The target was the calcium/calmodulin-dependent protein kinase II association-domain domain-containing protein from Zetaproteobacteria, possibly just one domain of it. Its site spanned a helical face, neighbouring strands and their loops. The binder was a 69-residue helical minibinder. All structures and binding effects here were computed estimates, still needing experimental confirmation.

Target sequence: MRYILLLVALFFSACTDLDKSQIDELLDQRNASISQKNIETYTDLLSQSYLDNAGHEAIKSMQHIFATFEKIEMVSRDRRIQINGKNHAICEQTYVLKVFSDNEWRKMVKREQLKFERENGHWKISSGL

Starting binder, the first working design: MTDEEALKIVQELFERNGEDSYEEILEIIEEFLDNPSVAKYLALMLYFNAPDASPEAYQEAIRIIEEAQ

Predicted starting complex, target first:
Amino acid sequence: MRYILLLVALFFSACTDLDKSQIDELLDQRNASISQKNIETYTDLLSQSYLDNAGHEAIKSMQHIFATFEKIEMVSRDRRIQINGKNHAICEQTYVLKVFSDNEWRKMVKREQLKFERENGHWKISSGL
Amino acid sequence: MTDEEALKIVQELFERNGEDSYEEILEIIEEFLDNPSVAKYLALMLYFNAPDASPEAYQEAIRIIEEAQ
């Protein structure tokens, strides 16, 4: 009995660690898509439910930002990921967005909250953009 | 102008005007048309910090800045 409960606890911890690692990778892909001005990759990170609602406005805004600035650098830090059951998660993080236009770099730093849902077996951003 | 000064201008504008700030945002940006780096930055800051920001407002601001060049 005691060893079965320990084994179950180890499997639960491994599943949660995998989910956090997958969300970390998703958010690194978001940073890279913005830095590379890759709107297709950026869009693929959003859930269909989000795209059917407010997500299209986020895409449209990001396209305009890509067109405005010659260079964009996006990084994030202080990432706090909380898995809320099998299909939901929240991340709070600080992003640093650097933009280059008219021979000058400028920087914005902001704390954000993003929500995630699992869609067809894959984590996707479901709100917060 | 510093990032902090730009953010303060944006915050004071939206506290004063709420949802009707679009035209006043454009008026503020028009004061910086001779410095497109600042004007574009203000447009970006307004978009990310305004409660009712829209892509159309941002796009209109950028259009005005670029036409002035």

Variant 1 made two binder edits, Met1 to Trp and Pro55 to Gln. As I read it, this was a predicted loss for binding. Neither residue at position 1 held a target contact. Loop residue Pro55 had rested on target Glu57 and Ser61; Gln packed against Glu57 and Ala58 and hydrogen-bonded to Ser61. However, binder Lys40 lost its salt bridge to target Asp102. Giving up proline's rigidity may also have cost something.

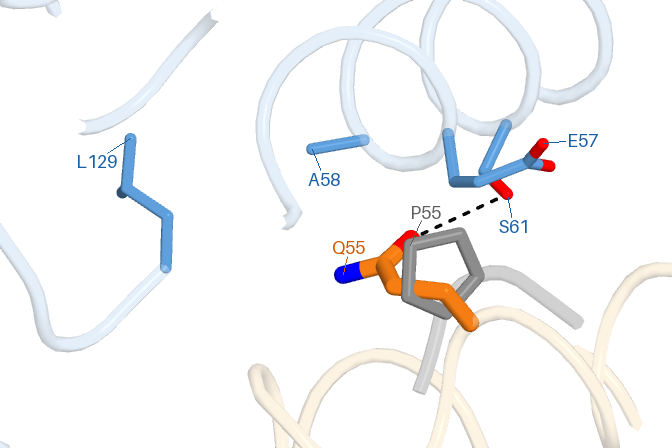
Pro55 to Gln near target Glu57, Ala58 and Ser61, with the overlaid old side chain gray, the new one orange and target residues blue. These views use one predicted model apiece and draw its polar contacts as dashes; the discussion ignores those that don't recur across predictions.

Variant 2 combined Pro36 to Ser with Phe48 to His. The predicted binding outlook was strongly negative, and no reliable pose emerged. Both edits lay in helix 3, where Pro36 had touched target Asp102 and Phe48 had packed against target Ile65, Leu97 and Met108. Polar histidine plausibly suited that greasy patch poorly, though it was not tested alone.

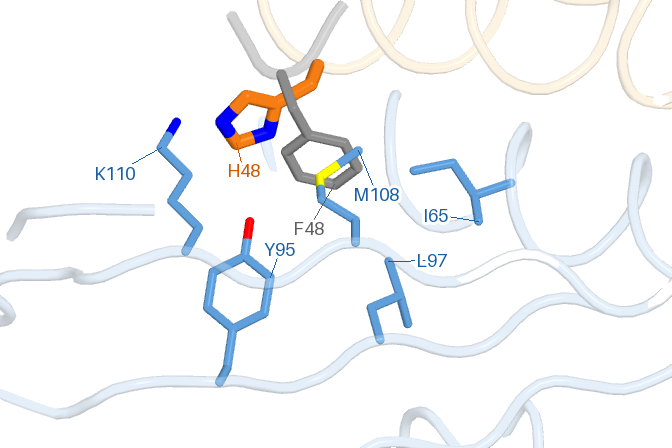
Phe48 to His, overlaid on the earlier pose, near target Ile65, Leu97 and Met108.

Variant 3 carried Tyr58 to Trp and Ile62 to Tyr, both in helix 4. Its modelled interface was far worse than the working design's, with no dependable placement. Tyr58 had packed against target His64 and Ile65 and hydrogen-bonded to Thr68, which Ile62 only grazed. Two enlargements one turn apart may have crowded each other.

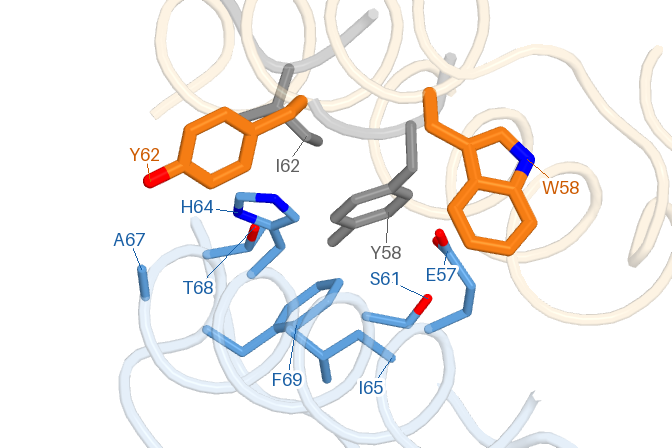
Tyr58 to Trp and Ile62 to Tyr, overlaid on the earlier pose, near target His64, Ile65 and Thr68.

Variant 4 brought Met1 to Arg, Tyr41 to Asp, Tyr58 to Ile and Gln59 to Glu. Benchmarked against the working design, it ranked far lower for predicted binding and had no trustworthy pose. Tyr41, in helix 3, had lain on target Arg106 and Lys107, while Tyr58 and Gln59 had engaged target His64. Aspartate might complement those basic residues, but I suspected that removing two packing rings mattered more.

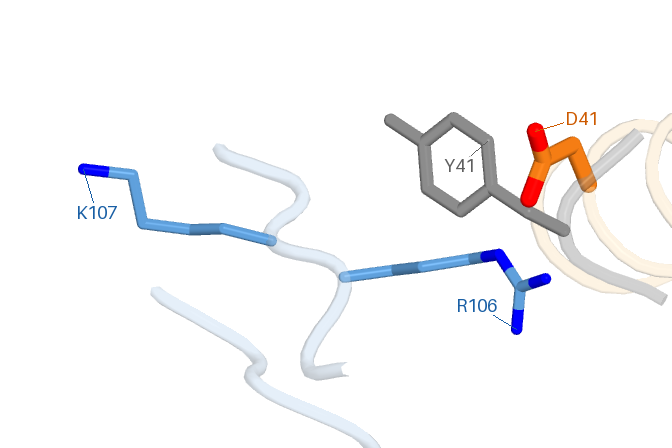
Tyr41 to Asp beside target Arg106 and Lys107.

Variant 5 was Met45 to Asn, in helix 3. I took it as a predicted loss for binding, with the pose left uncertain. Met45 had packed against target Met108. Asparagine is polar and a weak helix former, so it probably suited neither that partner nor the helix.

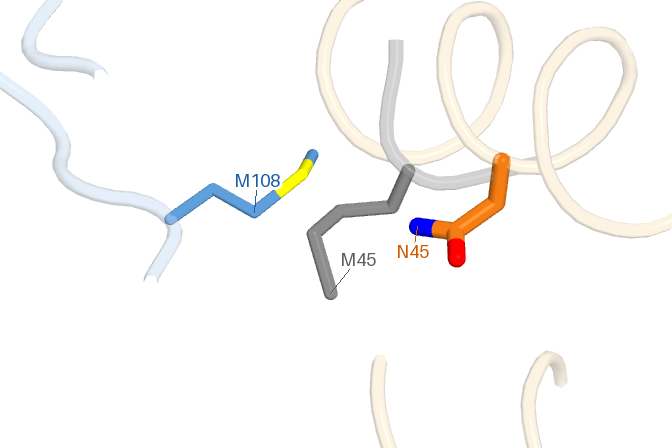
Met45 to Asn, overlaid on the earlier pose, beside target Met108.

Variant 6 was Tyr41 to Phe. The computed outlook for binding was positive, and this became the working design. Dropping the hydroxyl removed a hydrogen bond to the backbone of target Lys107, but the ring stayed on Arg106 and Lys107 and added Val99 and Met108. Nonpolar packing appeared to be worth more here than that bond.

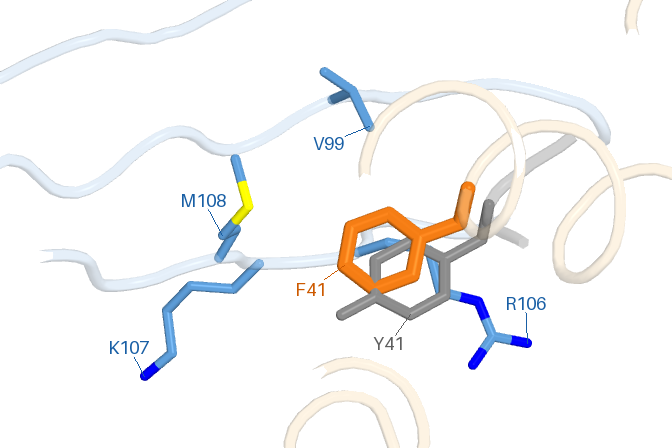
Tyr41 to Phe among target Val99, Arg106, Lys107 and Met108.

Variant 7 paired Leu44 to Phe with Tyr58 to Gly. Its predicted interface was much poorer than the working design's. In helix 3, Phe44 kept leucine's target partners, Ile65, Phe69, Leu97 and Val99. Gly58 lost the packing on target His64 and Ile65 and could also have loosened helix 4, making it the likelier cause.

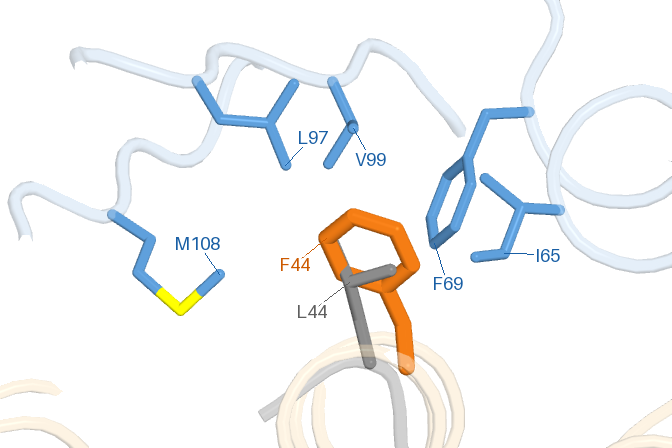
Leu44 to Phe among target Ile65, Phe69, Leu97 and Val99.

Variant 8 was Phe48 to Met. Set against the working design, it ranked about equally for predicted binding and was not kept. Methionine retained target Leu97 and Met108 and reached Tyr95, while the backbone hydrogen bond to target Lys110 disappeared. A flexible hydrophobic chain seemed able to stand in for the ring.

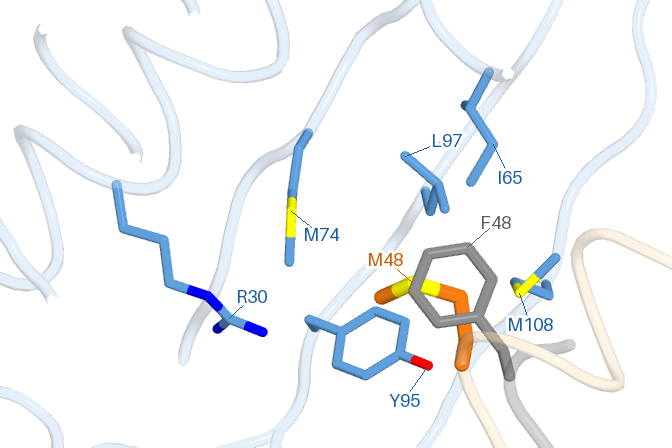
Phe48 to Met near target Tyr95, Leu97 and Met108.

Variant 9 joined Leu44 to Tyr with Gln59 to His. To my eye this was a large predicted loss, and it left no credible pose. Gln59 had by now only brushed target Glu57, Lys60 and Ser61, whereas Leu44 sat in the hydrophobic cluster around target Ile65 and Leu97. Burying a bulky ring and its hydroxyl there was the more plausible problem.

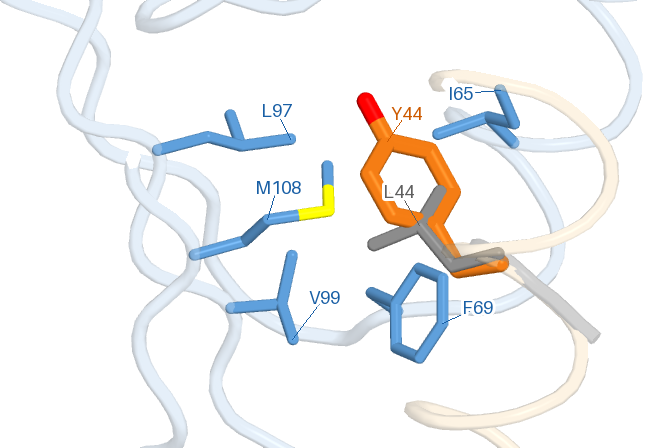
Leu44 to Tyr facing target Ile65, Phe69, Leu97 and Val99.

Variant 10 made Lys40 to Tyr and Tyr47 to Leu, both in helix 3. The predicted outlook was neutral, so the working design stood. Tyr40 added target His64 to lysine's partners, Thr68 and Phe69, and Leu47 kept the packing on target Ser61 and Ile65. Both replacements apparently offered enough nonpolar surface to do the same job.

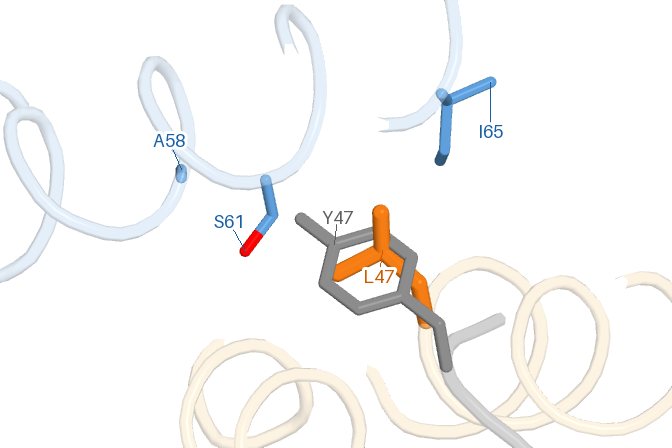
Tyr47 to Leu near target Ala58, Ser61 and Ile65.

Variant 11 introduced Pro51 to Lys and Ala68 to Ser. Its computed interface was better than the working design's, and both edits were carried forward. Loop residue Pro51 had held no lasting contact. Lysine formed a salt bridge with target Glu112, hydrogen-bonded to the Gly128 backbone and packed on Gly128 and Leu129, despite the like charge of nearby target Arg30. Position 68 stayed off the interface, so I inferred that lysine contributed more, though neither edit was isolated.

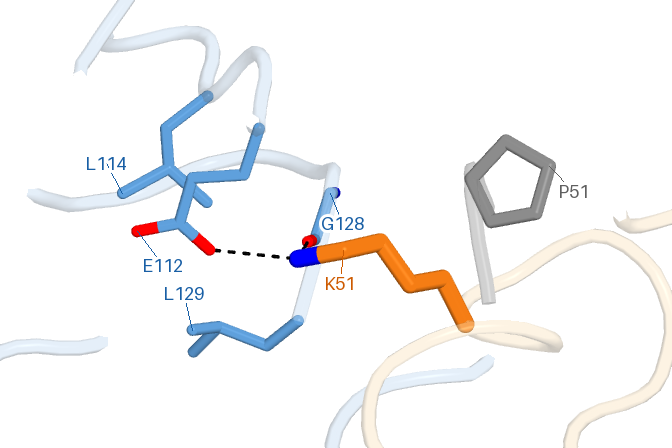
Pro51 to Lys, with the old binder overlaid, near target Glu112, Gly128 and Leu129.

Variant 12 comprised Leu7 to Ser, Leu44 to Val, Asn49 to Val and Glu56 to Val. Compared with the working design, it ranked much lower for predicted binding. Val44 still touched target Ile65 and Phe69 but no longer reached Leu97 or Val99, probably leaving the cluster underfilled. Val49 gained packing on target Lys110, while positions 7 and 56 lost only marginal contacts.

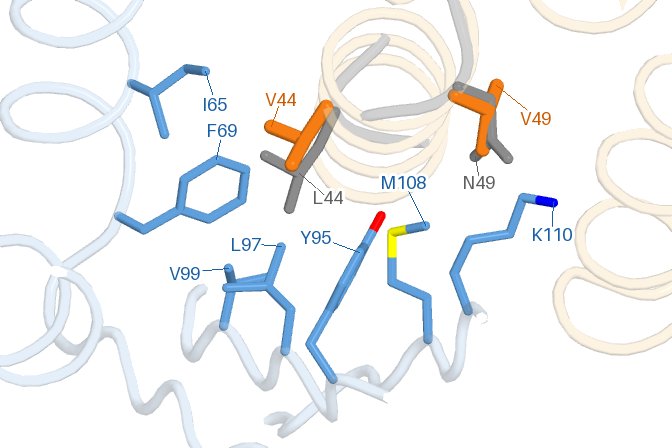
Leu44 to Val and Asn49 to Val near target Ile65, Phe69, Leu97 and Lys110.

Variant 13 had Asp3 to Glu and Ile65 to Leu. I read it as a large predicted loss for binding. In helix 1, Glu3 formed a salt bridge with target Arg106 but neared the like charge of Glu104. Binder Leu65, in helix 4, newly packed on target Thr68 and Phe69. The pose shifted, and binder Gln11 and Tyr47 lost hydrogen bonds to the backbone of target Val109 and Ala58, respectively. The new contacts may have come at the expense of the overall fit.

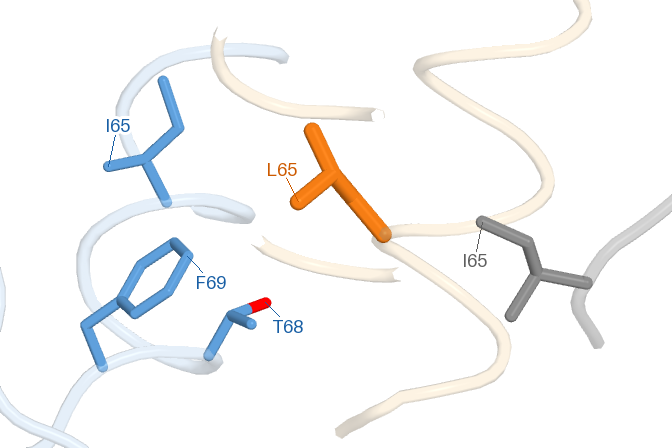
Binder Ile65 to Leu, with the old binder overlaid, near target Ile65, Thr68 and Phe69.

Variant 14 grouped Asp3 to Pro, Lys51 to Arg, Asp52 to Val and Ile62 to Arg. Its modelled binding outlook was negative. Arg51 kept the charge but none of lysine's contacts, and Val52 lost aspartate's hydrogen bonds to target Tyr50 and the Gly128 backbone. Pro3 made no lasting contact. Arg62 gained a hydrogen bond to target His64, apparently too little to offset the disengaged loop.

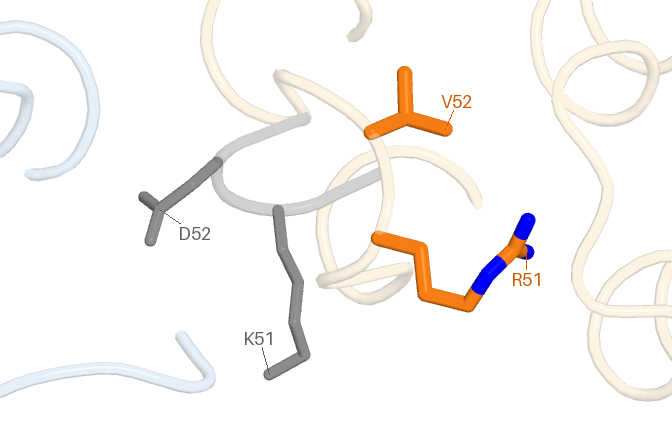
Lys51 to Arg and Asp52 to Val, with the old binder overlaid and no target residue close enough to draw.

Variant 15 combined Asp3 to Glu, Met45 to Val, Phe48 to Met and Tyr58 to Trp. Its predicted interface was better than the working design's, and all four edits were kept. Trp58 retained target Ser61, His64 and Ile65, including a hydrogen bond to His64, and extended to Thr68 and Phe69. Glu3 again paired with target Arg106. Val45 held target Met108, and Met48 kept target Tyr95, Leu97 and Met108 while losing Met74. No single edit could be credited, but the earlier setbacks with Trp58 and Glu3 now seemed to reflect their companion edits or background.

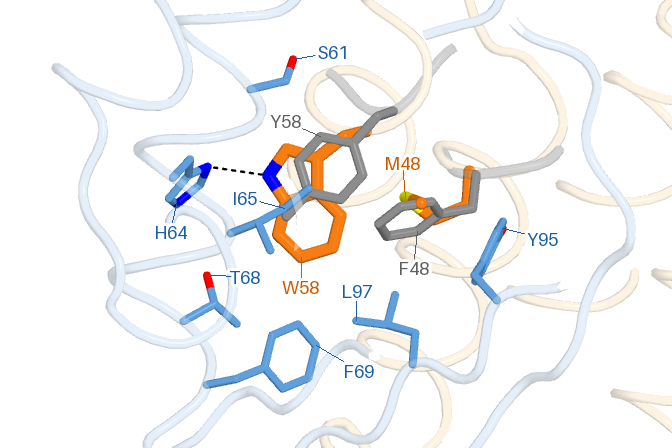
Tyr58 to Trp and Phe48 to Met near target His64, Ile65, Phe69, Tyr95 and Leu97.

Variant 16 was Val38 to Ile, in helix 3. Benchmarked against the working design, it ranked about level for predicted binding and was not adopted. Both side chains merely skimmed target Arg106, so the extra carbon seemed to find nothing to pack against.

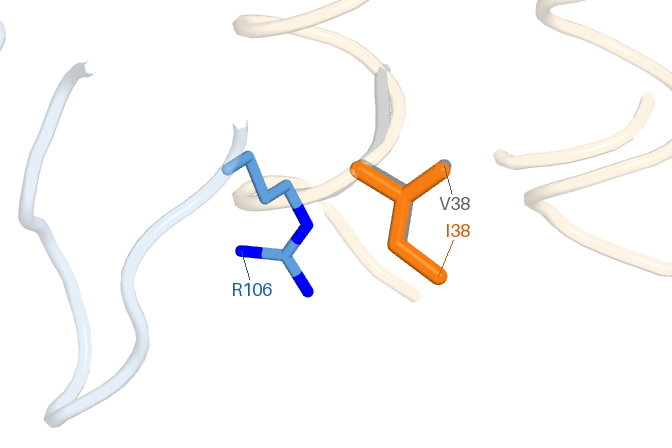
Val38 to Ile beside target Arg106.

Variant 17 made Phe41 to Ala, Tyr47 to Ile, Asn49 to Gln and Glu66 to Leu. As I saw it, this was a large predicted loss, without a reliable pose. Alanine removed the ring lying on target Val99, Arg106 and Lys107. Tyr47 had hydrogen-bonded to the target Ala58 backbone and Asn49 to target Lys110, while Glu66 was peripheral. Several supports were probably weakened at once.

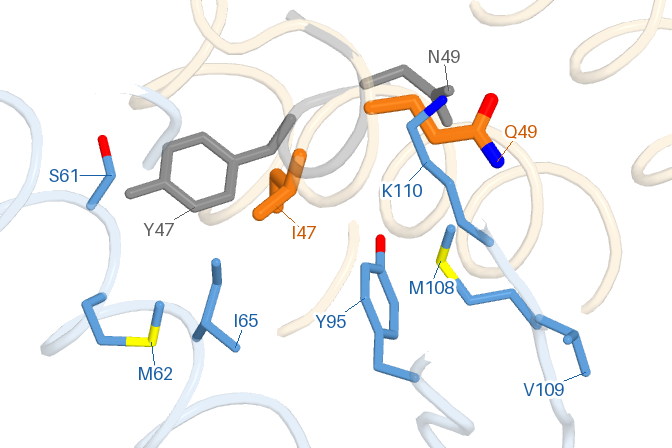
Tyr47 to Ile and Asn49 to Gln, overlaid on the earlier pose, near target Ser61, Met62, Ile65 and Lys110.

The best design overall was variant 15, carrying Glu3, Phe41, Val45, Met48, Lys51, Trp58 and Ser68. Its modelled interface was confident, and it ranked far above the start for predicted binding.

Final binder: MTEEEALKIVQELFERNGEDSYEEILEIIEEFLDNPSVAKFLALVLYMNAKDASPEAWQEAIRIIEESQ

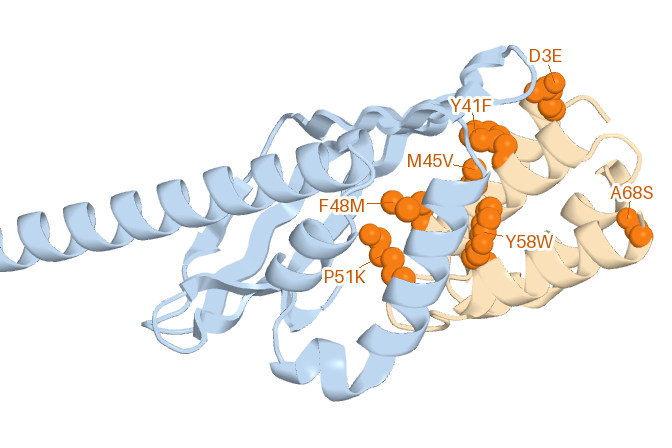
The whole final complex, with the target pale blue, the binder pale orange and side chains differing from the start as orange spheres.

For this target, the predictions favored a hydrophobic face on binder helix 3: Phe41 across target Val99, Arg106 and Lys107, Leu44 in the cluster of target Ile65, Phe69, Leu97 and Val99, and Met or Val at 45 and Phe or Met at 48 against target Met108. On the target's helix, they favored a large aromatic at binder 58 and accepted Tyr or Leu at 47. At the rim, they favored binder Lys51 and Asp52 engaging the region of target Glu112 and Gly128. They argued against polar replacements at 45 and 48, small side chains at 41 and 58, resizing Leu44, and disturbing the pair at 51 and 52, although only the warning at 45 rested on an isolated edit.